Mutations in a nanobody against a Glomeromycetes protein

The target was the polysaccharide biosynthesis domain-containing protein from Glomeromycetes.

Target sequence: MSLPSADELVQLPEIEKQWAVKATHHADIYFKLITSIDGKTLHLTPIDDEIYEDFKKSFPDFAVDVINEDVMKSDEGKISWREWIMKYEKKVNDYNFGTLLRKNASSDYTEENTILVTRMQFFAIEIARNKQGLNSYLVQKK

Starting nanobody, numbered sequentially along the chain: DVQLQASGGGSVQAGGSLRLSCVASQNVFRRFAAGWYRQVPGSQRERVALITVRSTHYAGSVEGRFTISRDNAKNSIYLQMNNLKPEDSAVYYCRALASQIYWGQGTQVTVSS

Predicted starting complex, target first:
């Protein structure tokens, strides 16, 4: 066991750096994937269909083409997403880890078009984008 | 697109009760989260109470005195306000989340000593 409290406090900035590096690396890999293979044919998890149906039922009015950050970051929104995400604690590895999402599905991973979300939020939104064909244009751009 | 109508405000003596209502033009309250906010002139709107599909949440200053509830059949949320205090005087606004955040027009609550 590491020095529990002291090590945890000292490691907080390093943990944030490690997450940022992992999130950037994941975004690079994911973007290469959706530019190479049509998103409609991709499976991001073993349970994509379950996630997609649950997402549509739980957030039927949530726009996936251009993310409304005000809705997502509102007090009500954060609580609703946390409640939804917790359903996957034992079904999806690293379900609540931070990762990067494009705000507008029609644009690339630029600094201005990138937001930090949980892994479950990423899956909910990107599975929906892929199934609805919102990422399919990226294969034609290669 | 979505319209919210808040009502039920009025004047009441300290220690009294009021029940606020907010009716939506569409069925937004059953799907997402909603809440009540209040504002005193010259101040920012502050959160009073929130309701999600699974839970309710309150500002510390109103916890135990106020109760938020939802009636999906009537496309409505409510705020039951008991044991009112002069510092509860404000314009109360409801809001709901859908594709965007929708605000209702306020209803005035005035609590006199």
């Amino acid at each position: 066991m590491s020095l529990p409290s002291a090590d945890e406090l000292v490691q907080l900035p390093e943990i944030e750096k490690q997450w940022a590096v992992k999130a950037t690396h994941h975004a690079d890999i994911y973007f290469k994937l959706i530019t190479s293979i049509d998103g409609k044919t991709l499976h991001l998890t073993p349970i994509d269909d379950e996630i997609y149906e649950d997402f549509k039922k739980s957030f039927p009015d949530f726009a996936v083409d251009v993310i409304n950050e005000d809705v997502m970051k509102s007090d009500e929104g954060k609580i609703s997403w946390r409640e939804w995400i917790m359903k996957y604690e034992k079904k999806v590895n690293d379900y609540n880890f931070g990762t990067l999402l494009r705000k507008n599905a029609s644009s690339d991973y630029t600094e201005e078009n990138t937001i930090l979300v949980t892994r479950m939020q990423f899956f909910a939104i990107e599975i929906a984008r892929n199934k609805q064909g919102l990422n399919s244009y990226l294969v034609q751009k290669k | 697109d979505v319209q919210l109508q808040a009502s039920g405000g009025g004047s009441v003596q300290a220690g009294g009760s009021l029940r606020l209502s907010c009716v939506a033009s569409q069925n937004v309250f059953r799907r997402f989260a909603a809440g009540w906010y209040r504002q005193v002139p010259g101040s920012q709107r502050e959160r009073v109470a929130l309701i999600t599909v699974r839970s309710t949440h309150y500002a510390g200053s109103v916890e135990g005195r106020f109760t938020i509830s939802r009636d999906n059949a009537k496309n409505s949320i409510y705020l039951q306000m008991n044991n009112l205090k002069p510092e509860d005087s404000a314009v109360y606004y409801c809001r709901a989340l859908a594709s965007q955040i929708y605000w209702g027009q306020g209803t005035q609550v005035t609590v006199s000593s």

All structures and mutation effects described here were inferred from computer predictions, and none was measured.

Provided the binder carried glycine 35 to proline, valine 53 to glutamate and alanine 98 to leucine, its predicted hold on the target loosened greatly. Ala98 in CDR3 had rested against target Asp61, while the other two made little or no contact. The variant could not be placed reliably on the target, so the cause remained unclear.

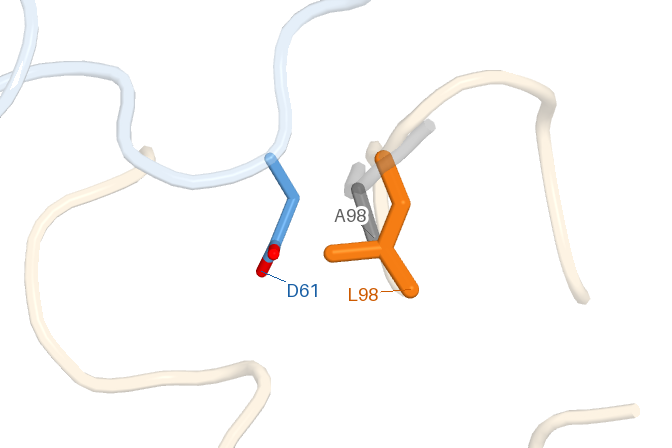
Alanine 98 to leucine beside target Asp61, with the old side chain gray, the new one orange and the target's residues blue. Only one of the repeated predictions is pictured each time, with dashes for its possible hydrogen bonds; the text counts only contacts that most of the models share.

For phenylalanine 32 to tryptophan, arginine 54 to glutamate and serine 99 to isoleucine, the computed verdict was strongly destabilizing for binding. Phe32 had lain against target Phe59 and Arg54 against target Glu83, while the Ser99 backbone hydrogen-bonded to target Asn68. No dependable complex emerged. A glutamate beside Glu83 could have caused repulsion, although that mutation was never isolated.

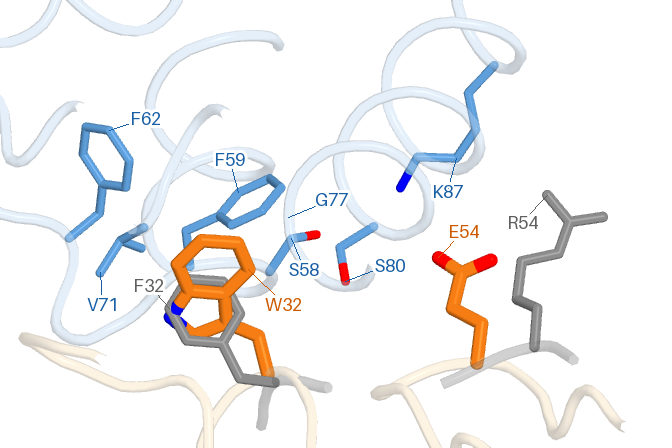
Phenylalanine 32 to tryptophan and arginine 54 to glutamate, with target residues including Phe59, Phe62 and Lys87.

When the binder carried phenylalanine 32 to tyrosine and alanine 34 to serine, both in CDR1, its predicted affinity fell. Tyr32 kept the contact with target Phe59, reached Asp61 and hydrogen-bonded to the Phe62 backbone. Residue 34 only grazed target Glu76 before and after. These contacts did not explain the loss.

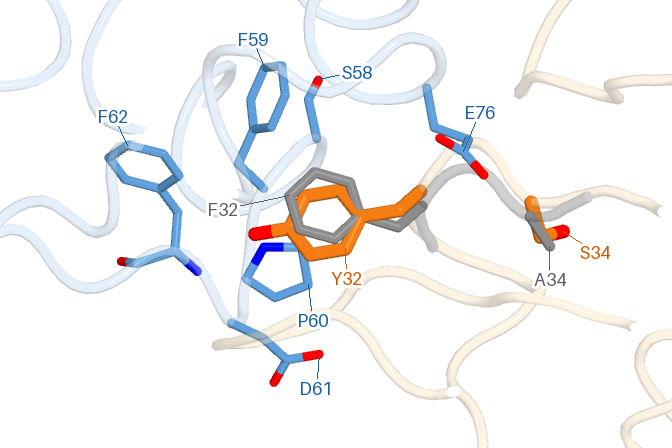
Phenylalanine 32 to tyrosine and alanine 34 to serine, with target Phe59, Asp61, Phe62 and Glu76.

In the variant with phenylalanine 32 to tryptophan and leucine 50 to glycine, the modelled hold was weaker. The larger ring spread across target Phe59, Phe62, Val71, Gly77 and Ser80, but glycine gave up the packing of Leu50, in CDR2, against target Asp75 and Glu76. That loss may have outweighed anything the tryptophan offered.

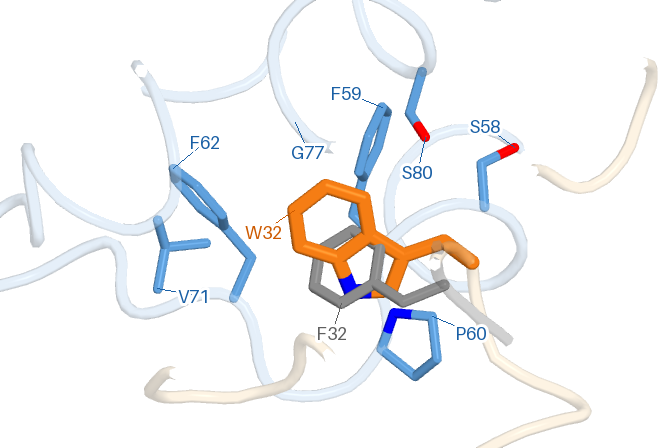
Phenylalanine 32 to tryptophan among target Phe59, Phe62, Val71, Gly77 and Ser80.

With alanine 34 to serine present alone, the predicted hold loosened. Serine still only brushed target Glu76, and the binder even gained a hydrogen bond from the Ala33 backbone to target Ser80, so the contacts gave no reason. The result did suggest that serine could have caused the earlier loss alongside Tyr32.

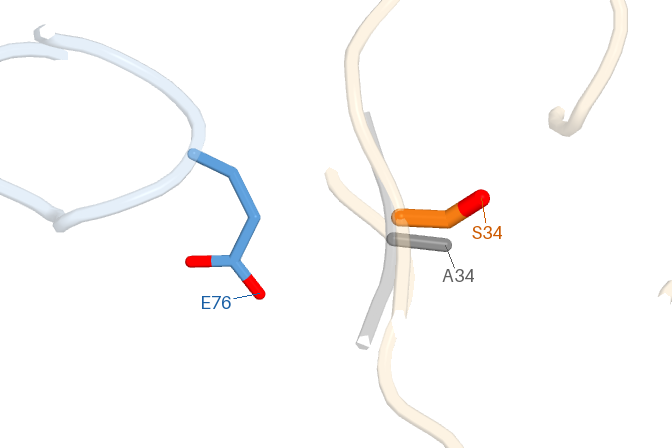
Alanine 34 to serine near target Glu76.

For alanine 34 to serine, leucine 97 to isoleucine and serine 99 to glycine, the computed verdict was stabilizing for binding. In CDR3, Ile97 sat against target Val71 and Glu76 as leucine had, and Gly99 kept the backbone hydrogen bond to target Asn68. Binder Phe32 gained contact with target Glu76 and Gly77, while binder Ile101 lost target Val71. Since Ser34 alone had been unfavorable, the beta-branched isoleucine or the flexible glycine may have helped the loops settle. This variant became the parent sequence.

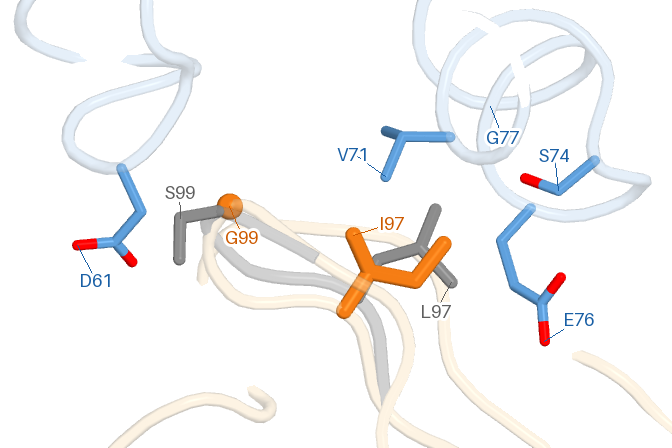
Leucine 97 to isoleucine and serine 99 to glycine, with target Asp61, Val71 and Glu76.

When this parent took on phenylalanine 32 to proline and isoleucine 97 to glycine, its expected affinity fell sharply. Both old side chains had touched target Val71 and Glu76, with Phe32 also covering Phe59, Gly77 and Ser80. The binder no longer had a well-defined position, plausibly because much of its hydrophobic contact surface was gone.

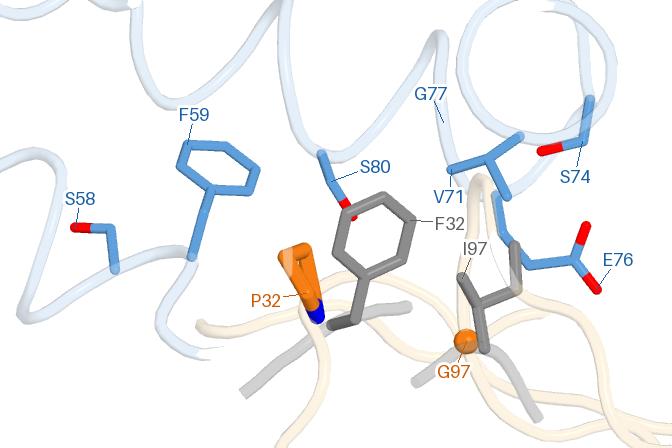
Phenylalanine 32 to proline and isoleucine 97 to glycine, overlaid on the parent's pose near target Phe59, Val71 and Glu76.

In the variant with leucine 50 to tryptophan, arginine 95 to histidine and glycine 99 to serine, the modelled hold was far weaker. Leu50 had fitted against target Asp75 and Glu76, and Arg95 in CDR3 had formed a salt bridge with Glu76. A shorter, mostly neutral histidine would struggle to replace that bridge, and tryptophan might crowd the helix, but there was no trustworthy complex in which to check either idea.

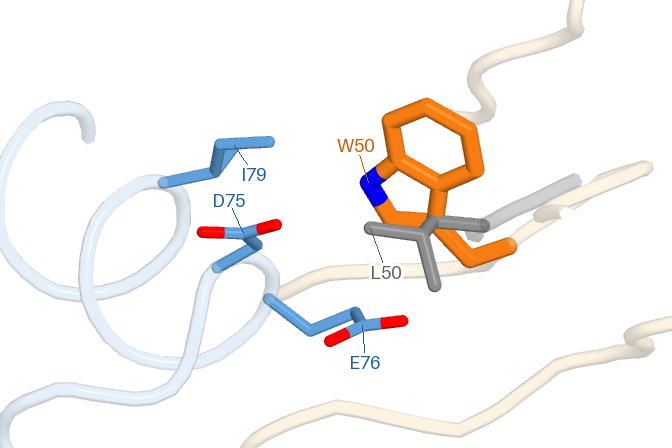
Leucine 50 to tryptophan beside target Asp75, Glu76 and Ile79.

With alanine 33 to leucine, threonine 52 to serine and glycine 99 to glutamate present, the predicted hold loosened greatly. Ala33 had sat against target Glu76 with its backbone bonded to Ser80, and Thr52 had touched target Ile79 and hydrogen-bonded to Glu83. The new arrangement was uncertain, though leucine may have been too large so near the helix.

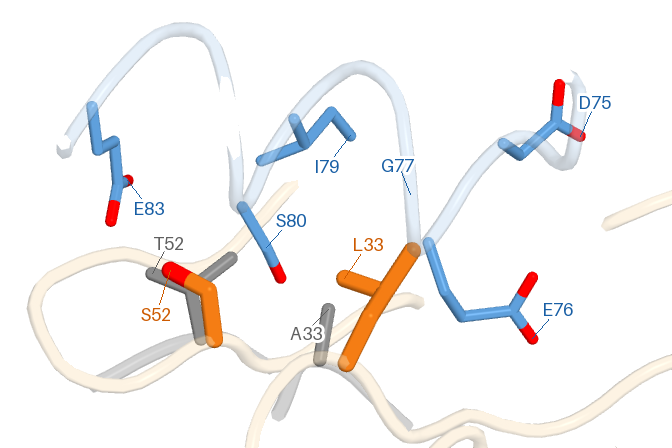
Alanine 33 to leucine and threonine 52 to serine, overlaid on the parent's pose near target Glu76, Ile79, Ser80 and Glu83.

For arginine 31 to methionine, threonine 52 to lysine and glycine 99 to tyrosine, the computed verdict was strongly destabilizing for binding. Arg31 in CDR1 had leaned on target Pro60 and formed a salt bridge with Asp61, which uncharged methionine could not make. The other mutations added bulk at contact positions. Without a reliable complex, the contacts offered no way to separate these effects.

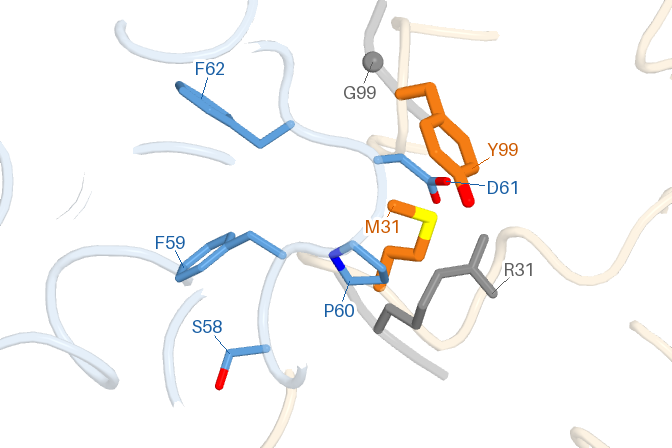
Glycine 99 to tyrosine and arginine 31 to methionine, overlaid on the parent's pose near target Ser58 through Phe62.

When the binder carried phenylalanine 32 to tyrosine, isoleucine 97 to leucine and glutamine 100 to serine, its predicted affinity dropped steeply. Tyr32 touched target Pro60 and hydrogen-bonded to Asp61, but left the patch around Phe59 and Val71 that phenylalanine had covered. Leu97 kept the same partners, and residue 100 remained peripheral. The ring's displacement may have mattered, although any of the three mutations could have contributed.

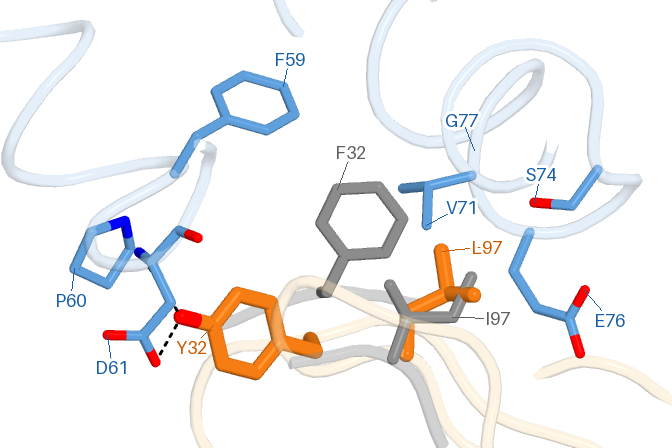
Phenylalanine 32 to tyrosine and isoleucine 97 to leucine, with target Phe59, Pro60, Asp61, Val71 and Glu76.

In the variant with alanine 33 to histidine, serine 34 to arginine and glycine 99 to arginine, the modelled hold was much weaker. Ala33 and Gly99 had brought their backbones close enough to bond with target Ser80 and Asn68, respectively. No convincing placement was found, perhaps because large side chains prevented that close approach.

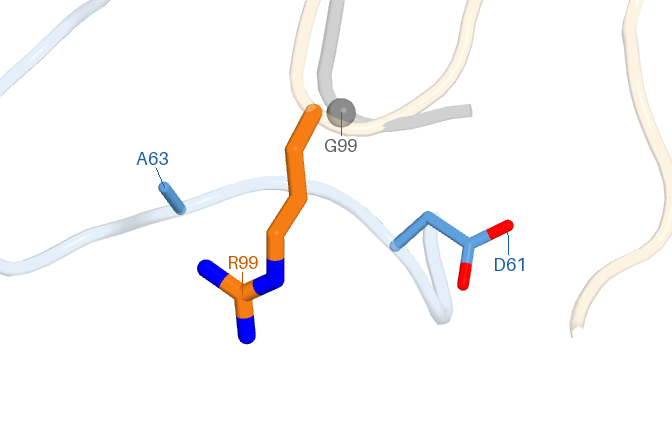
Glycine 99 to arginine near target Asp61 and Ala63.

With glutamine 100 to phenylalanine as the only mutation, the predicted hold loosened greatly. Either side chain at this CDR3 position merely skimmed target Asn68 and Val71. Elsewhere, the binder's framework residue Tyr37 lost its packing against target Glu76. That hinted at an indirect shift but hardly explained so large an effect.

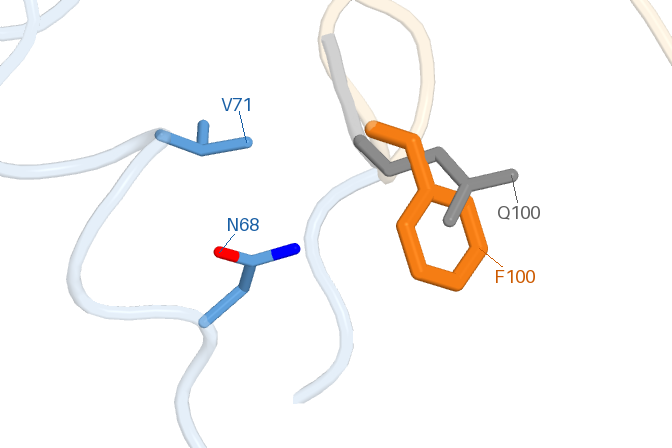
Glutamine 100 to phenylalanine near target Asn68 and Val71.

For threonine 52 to glycine and valine 53 to leucine, both in CDR2, the computed verdict was stabilizing for binding. Glycine surrendered threonine's hydrogen bond to target Glu83 and most of its packing, but the backbones of binder Leu53 and Arg54 now bonded to Glu83. Binder Ala33 and Leu50 also gained contact with target Ile79. Removing the threonine side chain may have let the loop lie closer to the helix, though neither mutation was tried alone. Both entered the parent sequence.

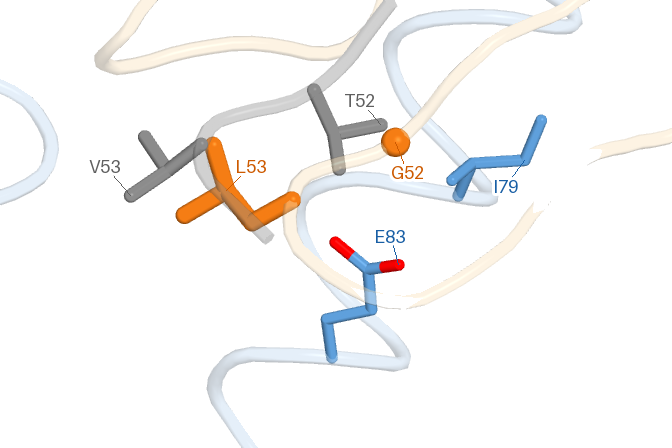
Threonine 52 to glycine and valine 53 to leucine beside target Ile79 and Glu83.

When the new parent carried alanine 33 to isoleucine, serine 55 to isoleucine and glycine 99 to glutamine, its expected affinity fell sharply. Ala33 had nestled against target Glu76 and Ile79, and Ser55 had bonded to target Glu83 through both backbone and hydroxyl. The binding geometry became uncertain. Crowding at 33 or 99 and loss of the hydroxyl were all plausible causes.

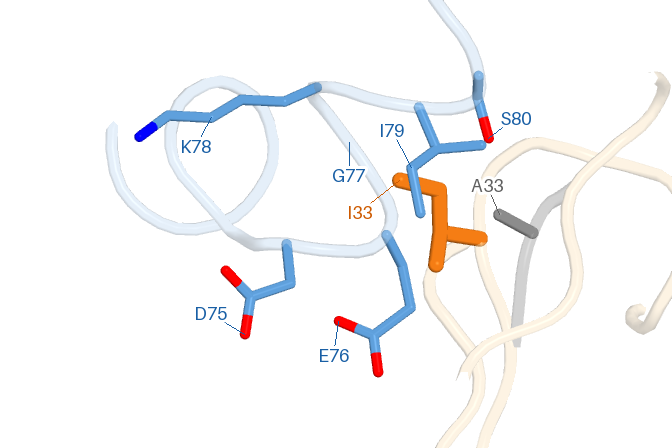
Alanine 33 to isoleucine, overlaid on the parent's pose near target Glu76, Ile79 and Ser80.

In the variant with phenylalanine 32 to tyrosine alone, the modelled hold was stronger. The ring stayed on target Phe59 and also met Asp61, while its hydroxyl bonded to that aspartate's backbone and side chain. Binder Arg31 regained its salt bridge to Asp61, and binder Tyr37 gained a hydrogen bond to target Asp75. Tyrosine seemed to suit this junction of aromatic and acidic residues; its earlier losses had come in other parents and alongside other mutations. It was kept.

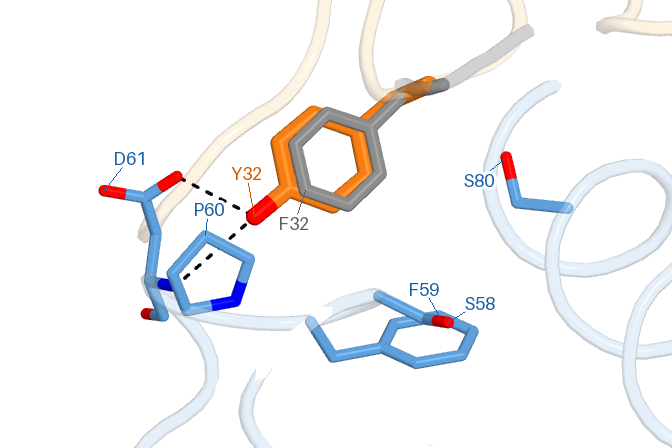
Phenylalanine 32 to tyrosine, with target Phe59, Pro60, Asp61 and Ser80.

That variant was the best overall and was predicted to bind far better than the starting design. It differed from the start by Tyr32, Ser34, Gly52, Leu53, Ile97 and Gly99.

Final nanobody: DVQLQASGGGSVQAGGSLRLSCVASQNVFRRYASGWYRQVPGSQRERVALIGLRSTHYAGSVEGRFTISRDNAKNSIYLQMNNLKPEDSAVYYCRAIAGQIYWGQGTQVTVSS

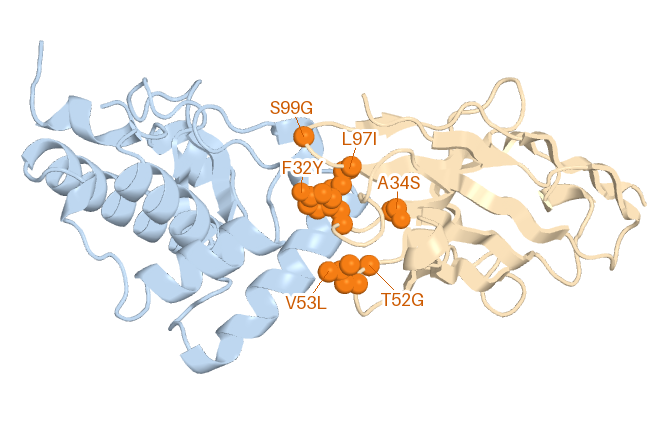
The whole final complex, with the target pale blue, the binder pale orange and side chains that differ from the start as orange spheres.

The predictions favored a binder that paired the target's acidic residues with positive charges and hydrogen-bond donors. Binder Arg31 and Tyr32 met target Asp61; binder Tyr37, Arg47 and Arg95 engaged the Asp75 and Glu76 pair; and the backbone of binder residues 53 to 55, with the Ser55 hydroxyl, held Glu83. Around these, the favored packing came from an aromatic ring at 32 on target Phe59, Leu50 and His57 on target Ile79, and Ile97 and Ile101 on target Val71.

They also favored small residues where the loops approached the target: alanine at 33 and glycine at 52 and 99. The changes to avoid appeared to be bulk at those positions, stripping the hydrophobic side chains at 32, 50 or 97, and removing the arginines that faced acids, although all of that evidence came from combined mutations. Phenylalanine at 100 was disfavored on its own despite minimal contact, so even the edge of this interface called for care.